Biochemist: The target is a DinB-like domain-containing protein from Bacillales: MNRIEELVNEFAACNDWVKELTEVPEEELFQPIRKGKWSIAEIISHMTYCDRYVLEETIPQMKQDANLTTVDFEVINSKASAYAMIGVKAVQLVAEKLQIRNELVTVLREKTEQDFFATFILNGEEKDPYSGYPHTLFNYIAAFAWHDNHHKQQIDRFLLEKSK

The starting binder is a nanobody: QVQLQESGGGLVQPGGSLTLSCAASGYTFSDYLEGWFRQAPGKENEGVAAITPSYNAATYADSVKGRFTISRDNAKDTVYLRMNSLKPEDTAIYYCASINPKERTRSVFKYWGQGTQVTVSS

Predicted starting complex, target first:
């Protein structure tokens, strides 16, 4: 299995643990993990809105030598948090997350190796300030997969503490 | 004392338009998430729309997306809901609600108005 296939499979596997969150009681899903922080429901919404933005706005700009810009992600984060907070049901939040990730994975599986490794400038930067790597679709998705695992760890820790 | 007062409800024909207003007092309006909720007869309260304190980012329930527009005027401490292409199923009591997202201990709106009736009927 090549590196692209391994990455896309890892990225798709996020849905495996997200779908299990429908088994968590609603009140725990909508409780902030601490004062003034997101709940699990808000994290699910955040992942959906980020996936949707990437699918609809970011990936279409990714071409060799392109100059990409994105909206300030705090705009997306605020909107995603508000969506969960108007009381969208947990089953619906999870279903929307699973759907958008599946659509994004479908698009990624249609991309060529050249598409994955084309280099571009993102928000004026040639390299990701965290990793130091060039901006490519491959590196962008790798960062998202790492970020998904970070959210999984946050959720797992919160749920473990609740079970005590 | 936090107060939210809705206005602008009424009777309207299917396909018509109506704009709701909610005047807020007792808190720093520009710091708060503002939302609209509705409760139809015999149904649970449901979220309709919300608008963030920063960025004026709006979100909508699927049932109203494309027909309803939430907005805010921080100079007047007022949030609005413009409702277009109204349908009989939009008939409900509409409530304004708010919360300070930085101080919340729950992911639900804390302060609520008394509501305003919207009836969509021939």
């Amino acid at each position: 299995m090549n590196r692209i296939e391994e990455l896309v499979n890892e990225f798709a596997a996020c849905n495996d643990w997200v779908k299990e969150l429908t088994e968590v009681p609603e009140e725990e899903l909508f409780q902030p993990i601490r004062k003034g922080k997101w709940s699990i429901a808000e994290i699910i919404s955040h992942m959906t809105y980020c996936d949707r933005y990437v699918l609809e706005e970011t990936i279409p700009q990714m071409k060799q030598d392109a100059n990409l810009t994105t909206v300030d992600f705090e705009v997306i984060n605020s909107k995603a948090s508000a969506y969960a907070m108007i009381g969208v049901k947990a089953v619906q939040l999870v279903a929307e997350k699973l759907q958008i990730r599946n659509e994004l994975v479908t698009v990624l599986r249609e991309k060529t190796e050249q598409d994955f490794f084309a280099t571009f400038i993102l928000n004026g930067e040639e390299k990701d300030p965290y990793s130091g790597y060039p901006h490519t679709l491959f590196n962008y998705i790798a960062a998202f997969a790492w970020h998904d695992n970070h959210h999984k760890q946050q959720i797992d820790r919160f749920l473990l503490e609740k079970s005590k | 004392q936090v107060q939210l007062q809705e206005s602008g409800g009424g009777l309207v024909q299917p396909g018509g338009s109506l704009t709701l207003s909610c005047a807020a007092s007792g808190y720093t309006f520009s710091d708060y998430l503002e939302g609209w909720f509705r409760q139809a007869p015999g149904k649970e309260n449901e979220g309709v729309a919300a608008i963030t304190p920063s960025y004026n980012a709006a979100t909508y329930a699927d049932s109203v997306k494309g027909r309803f527009t939430i907005s805010r005027d921080n100079a007047k401490d007022t949030v609005y809901l413009r409702m277009n292409s109204l349908k009989p199923e939009d008939t409900a009591i509409y409530y304004c609600a708010s919360i300070n997202p930085k101080e919340r201990t729950r992911s639900v709106f804390k302060y609520w108005g008394q509501g305003t009736q919207v009836t969509v009927s021939s």

With residues numbered sequentially along each chain, where does it sit?

Structural biologist: All the structures and outcomes here are computed, not measured. The nanobody covers a target helix running from Glu74 to Ile86, using CDR2 and nearby residues. Its CDR3 reaches the target's Phe30 and the following loop, and binder Arg104 forms a salt bridge with target Glu42.

Biochemist: What does the first mutation, Thr59→Ser in CDR2, do?

Structural biologist: The modelled interface improves. Threonine hydrogen-bonds to target Tyr49, whereas serine bonds to the backbone of Lys79, still resting against Ala82 and Tyr83. Binder Ala57 also gains contact with target Ser78 and Lys79, so losing a methyl group may let CDR2 settle closer. This becomes the working design.

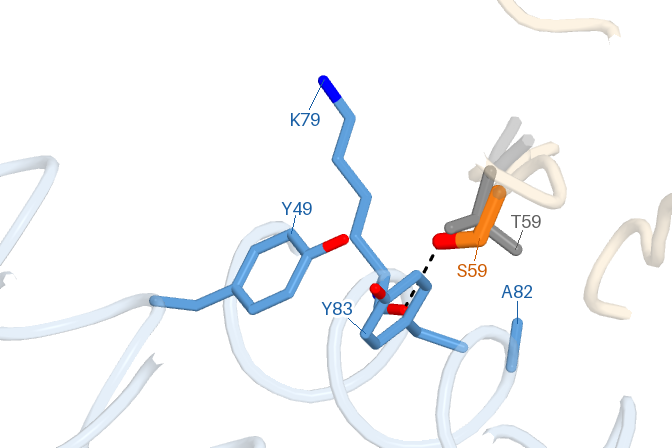
Thr59→Ser near target Tyr49, Lys79, Ala82 and Tyr83, with the old side chain gray, the new one orange and target residues blue. Only one of the repeated predictions is pictured each time, with dashes for its possible hydrogen bonds; the text goes by what most predictions agree on, which may be fewer bonds.

Biochemist: And Ala50→Phe, also in CDR2?

Structural biologist: It is predicted to be severely damaging. Alanine lies against target Ala82, and with phenylalanine no reliable binding arrangement emerges. There is probably no room for a ring against the helix, so Ala50 stays.

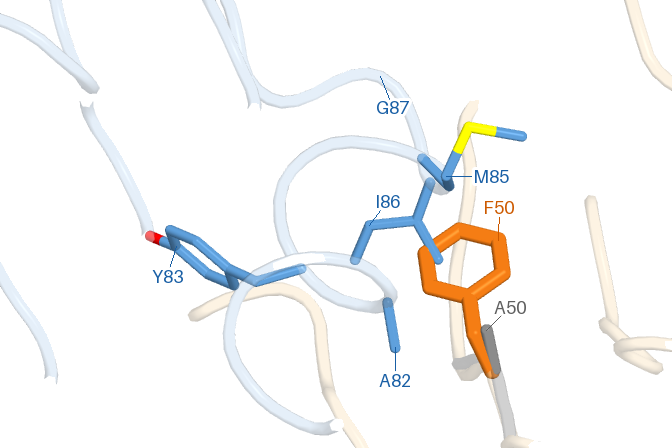
Ala50→Phe laid onto the earlier design's pose, near target Ala82, Tyr83, Met85 and Ile86.

Biochemist: How does Ser59→Ile fare?

Structural biologist: The modelled interface deteriorates. Isoleucine reaches target Ile86 but cannot make serine's hydrogen bond to Lys79, and binder Ala57 loses target Ser78. The extra hydrophobic contact apparently fails to compensate, and serine remains.

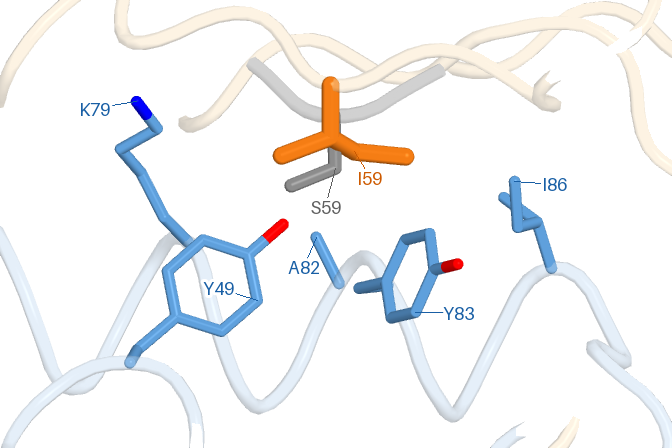
Ser59→Ile beside target Lys79, Ala82, Tyr83 and Ile86.

Biochemist: What about Ser54→Thr in the same loop?

Structural biologist: It is predicted to be tolerated, with no real gain. Either residue only grazes target Ser78, so the added methyl seems to have little to act on. The working design keeps Ser54.

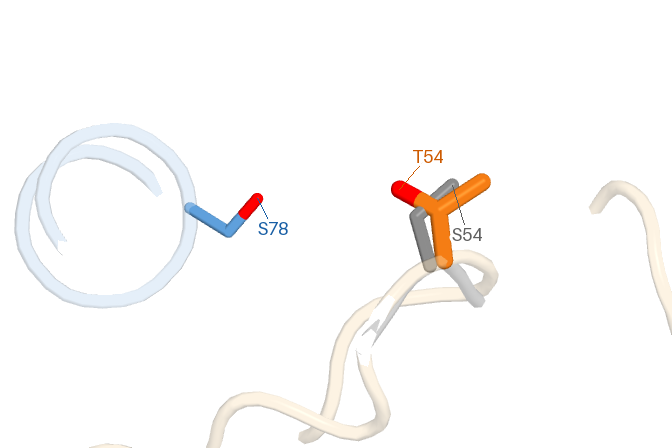
Ser54→Thr beside target Ser78.

Biochemist: In CDR3, what happens with Ile99→Phe?

Structural biologist: That is predicted to destabilize the complex greatly, and it is dropped. Phenylalanine presses on target Met85, which isoleucine only brushes. Meanwhile, binder Arg104 loses Met85 and its hydrogen bonds to the backbone of target Gly36 and Lys37. The new contact seems to come at the expense of the rest of the loop.

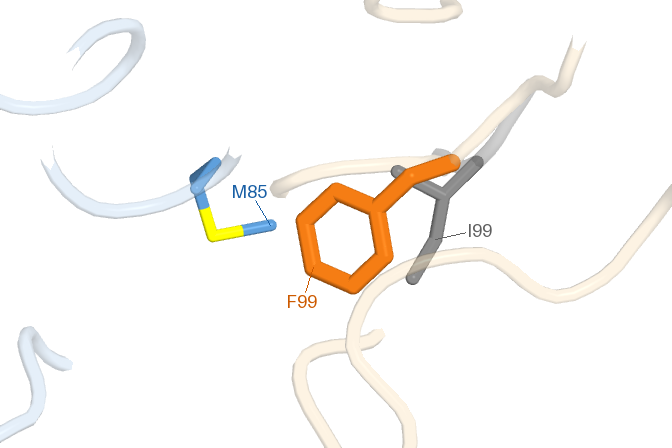
Ile99→Phe beside target Met85.

Biochemist: And Ile99→Leu/Thr105→Phe together?

Structural biologist: The modelled interface deteriorates sharply. Leu99 meets target Met85, while binder Leu33 loses it. Thr105 lay against target Lys35, but Phe105 merely skims Pro32, and binder Arg104 and Ser107 lose packing too. Either mutation could be responsible, and neither is kept.

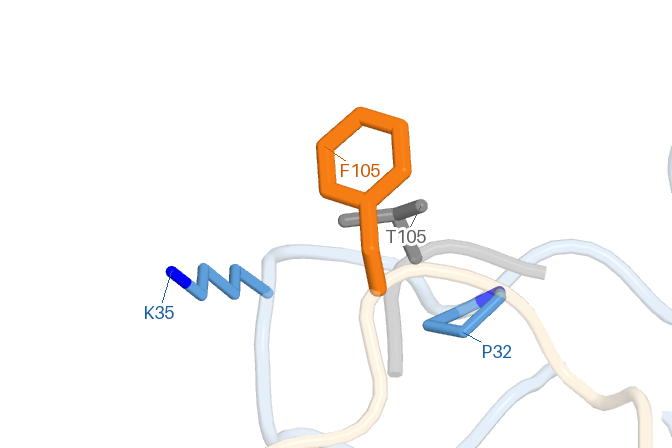
Thr105→Phe near target Pro32 and Lys35.

Biochemist: What comes of Arg104→Gln?

Structural biologist: The prediction is that it destabilizes the complex. Glutamine keeps the contact with target Pro32 and the backbone bond to Gly36, but gives up the Glu42 salt bridge, the bond to Lys37 and the packing on Met85. Arginine's length and charge both seem useful, and it stays.

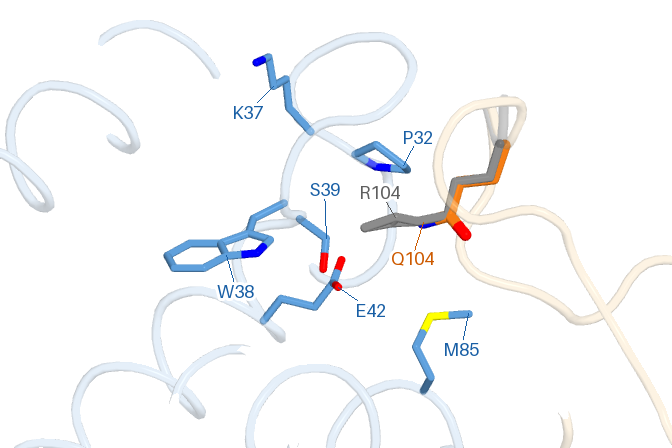
Arg104→Gln among target Pro32, Lys37, Glu42 and Met85.

Biochemist: The next round is Ser59→Arg/Phe109→Tyr. What is the result?

Structural biologist: The pair is predicted to be very damaging and is discarded. Ser59 bonded to target Lys79 and Phe109 lay on Met85, but now the nanobody cannot be placed with confidence. Arginine may crowd the helix, or tyrosine's hydroxyl may suit its surroundings poorly; this round cannot separate them.

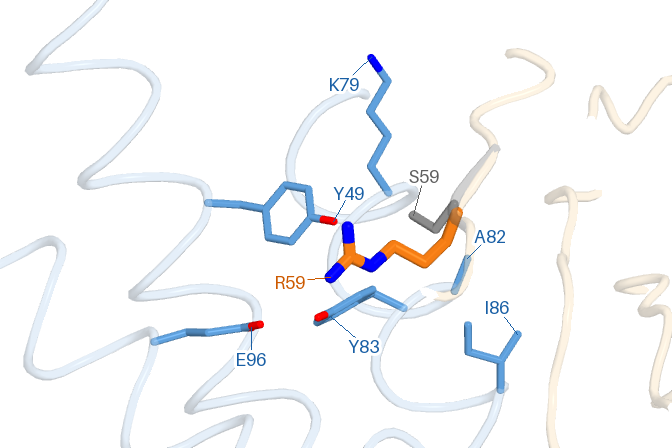
Ser59→Arg laid onto the earlier design's pose, near target Tyr49, Lys79, Tyr83 and Glu96.

Biochemist: What does Ser107→Phe do in CDR3?

Structural biologist: It is predicted to be damaging, so it is set aside. The ring touches target Phe30, as serine does, but serine's hydrogen bond to that residue's backbone goes, and binder Leu33 loses target Met85. The bulk apparently offers nothing in return.

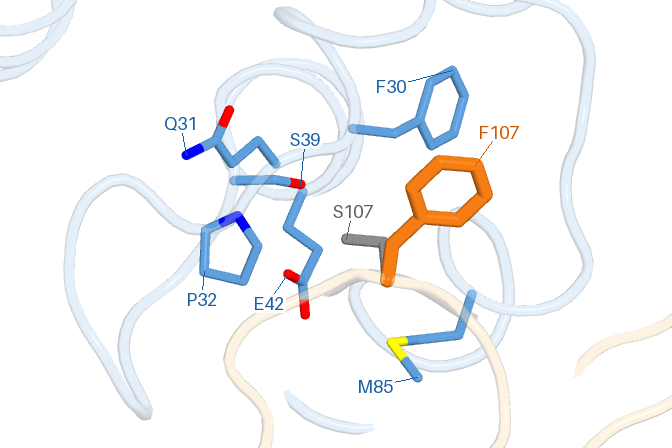
Ser107→Phe near target Phe30, Gln31, Pro32 and Glu42.

Biochemist: How about Ser59→Thr/Thr105→Glu?

Structural biologist: Here the modelled interface deteriorates, and neither is retained. Threonine lacks the bond to target Lys79, and binder Ala57 loses both its helix contacts. Glu105 lies against target Lys35 without forming a salt bridge. Restoring Thr59 undoes the first round, which could be explanation enough.

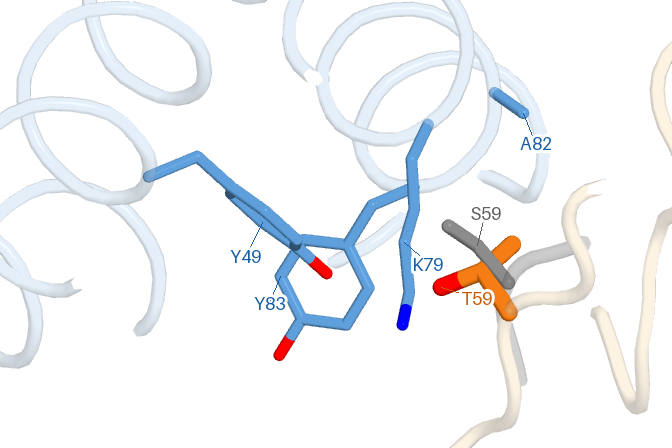
Ser59→Thr beside target Tyr49, Lys79, Ala82 and Tyr83.

Biochemist: And Ser59→Thr/Ile99→His?

Structural biologist: These are predicted to destabilize the complex severely. Thr59 bonds to target Tyr49 instead of Lys79, and His99 finds no lasting partner. The nanobody shifts, and its Arg104 loses target Pro32 and the bond to Gly36. Histidine may deepen the cost of threonine, though it is never seen alone. Both are left behind.

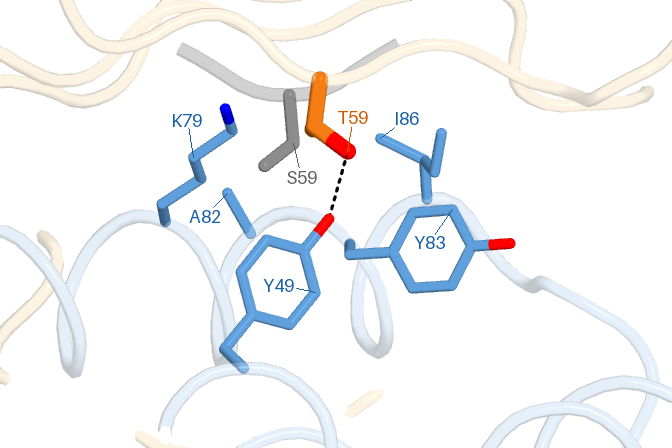
Ser59→Thr near target Tyr49, Lys79, Tyr83 and Ile86.

Biochemist: What follows from Ser107→Pro/Val108→Thr?

Structural biologist: The pair is predicted to be advantageous. Proline gives up serine's hydrogen bond but rests on target Phe30 and Gln31. Binder Arg104 now bonds to the Phe30 backbone in place of Lys37, and Thr105 gains a backbone bond to Gln31. Proline may hold the loop in a helpful shape. Neither residue at 108 keeps contact with the target, but an indirect contribution is possible. Both mutations join the working design.

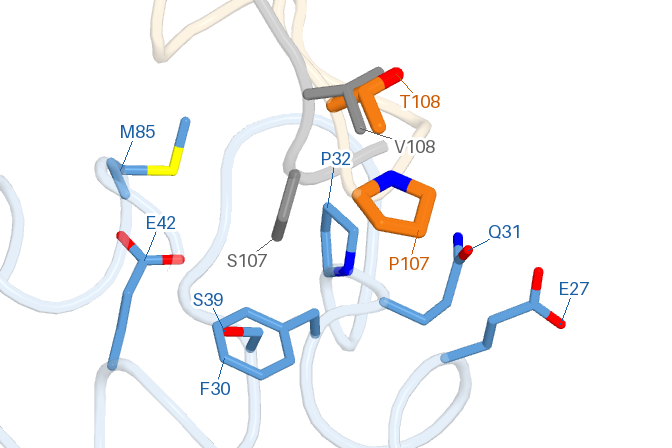
Ser107→Pro/Val108→Thr near target Glu27, Phe30, Gln31 and Pro32.

Biochemist: What is the effect of Thr105→Leu?

Structural biologist: The modelled interface is essentially unchanged. Leucine keeps the contact with target Lys35 and the bond to Gln31, which uses the binder's backbone and so needs no threonine hydroxyl. Thr105 stays.

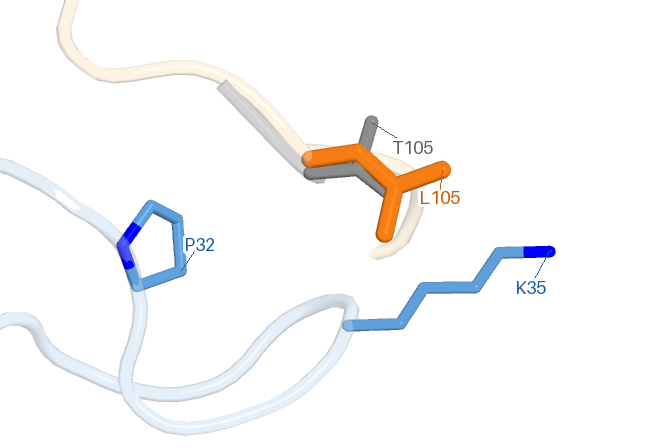
Thr105→Leu beside target Pro32 and Lys35.

Biochemist: And its neighbour, Arg106→Ile?

Structural biologist: That is predicted to stabilize the complex, and it enters the working design. Arginine just brushes target Gln31 and Pro32. Isoleucine touches these and Phe30 just as lightly, while binder Pro107 loses its packing on Gln31. The contacts do not explain the gain.

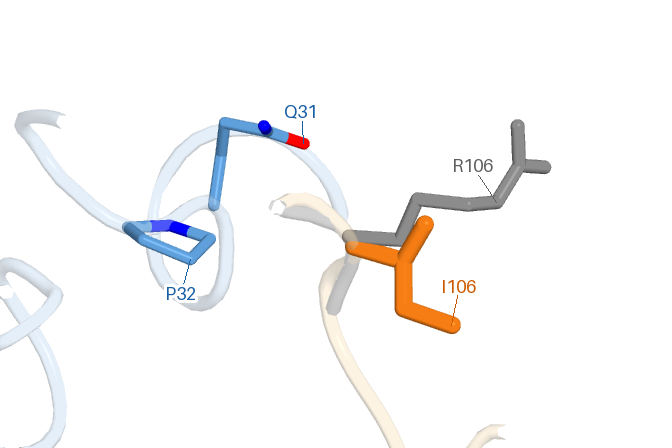
Arg106→Ile near target Gln31 and Pro32.

Biochemist: How does Ser59→Met turn out?

Structural biologist: The modelled interface deteriorates, so serine is kept. Methionine touches target Tyr49, Lys79, Ala82 and Tyr83, but the hydrogen bond is gone. Binder Ala50 loses target Ala82 and Ala57 loses Ser78, suggesting that the longer side chain props CDR2 away from the helix.

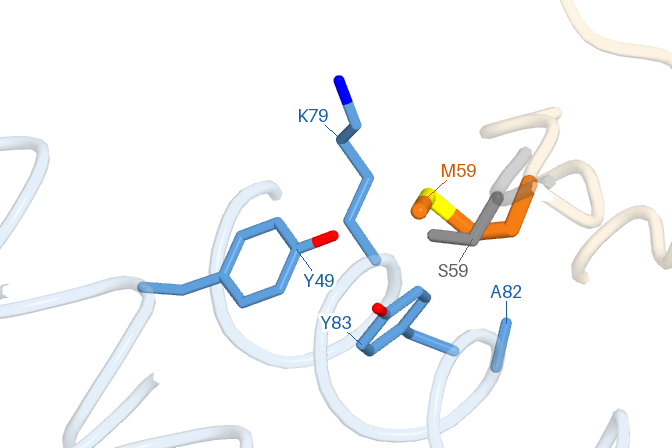
Ser59→Met among target Tyr49, Lys79, Ala82 and Tyr83.

Biochemist: Which design comes out best overall?

Structural biologist: The one carrying Thr59→Ser/Arg106→Ile/Ser107→Pro/Val108→Thr. Its modelled interface is confidently placed and greatly improved over the start.

Its sequence is: QVQLQESGGGLVQPGGSLTLSCAASGYTFSDYLEGWFRQAPGKENEGVAAITPSYNAASYADSVKGRFTISRDNAKDTVYLRMNSLKPEDTAIYYCASINPKERTIPTFKYWGQGTQVTVSS

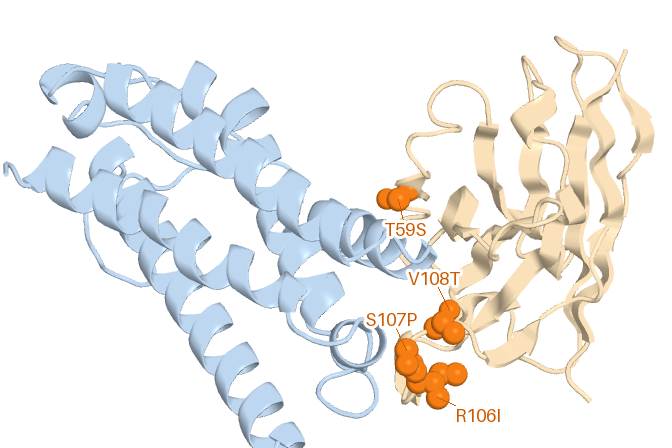
The final complex, with the target pale blue, the binder pale orange and side chains that differ from the start as orange spheres.

Biochemist: So what does this target want from a binder?

Structural biologist: Along the helix, the predictions favor small side chains: alanine at binder position 50, and serine at 59, bonding to the target's Lys79 backbone. Binder Leu33 and Phe109 cover target Met85, Phe37 meets Ile86, and Tyr55 rests on Glu74 and Val75. Binder Glu44 and Glu103 pair with target Lys89 and Lys35. Of these supporting residues, none is varied alone.

In CDR3, the predictions favor Arg104 reaching target Glu42, Ile99 left in place, isoleucine at 106, and Pro107 against target Phe30, accompanied by Thr108. Position 54 accepts serine or threonine, and 105 threonine or leucine. They argue against anything larger than serine at 59, phenylalanine at 50, 99 or 107, and glutamine at 104. On this surface, extra bulk often gains a local contact while costing the neighbouring residues theirs.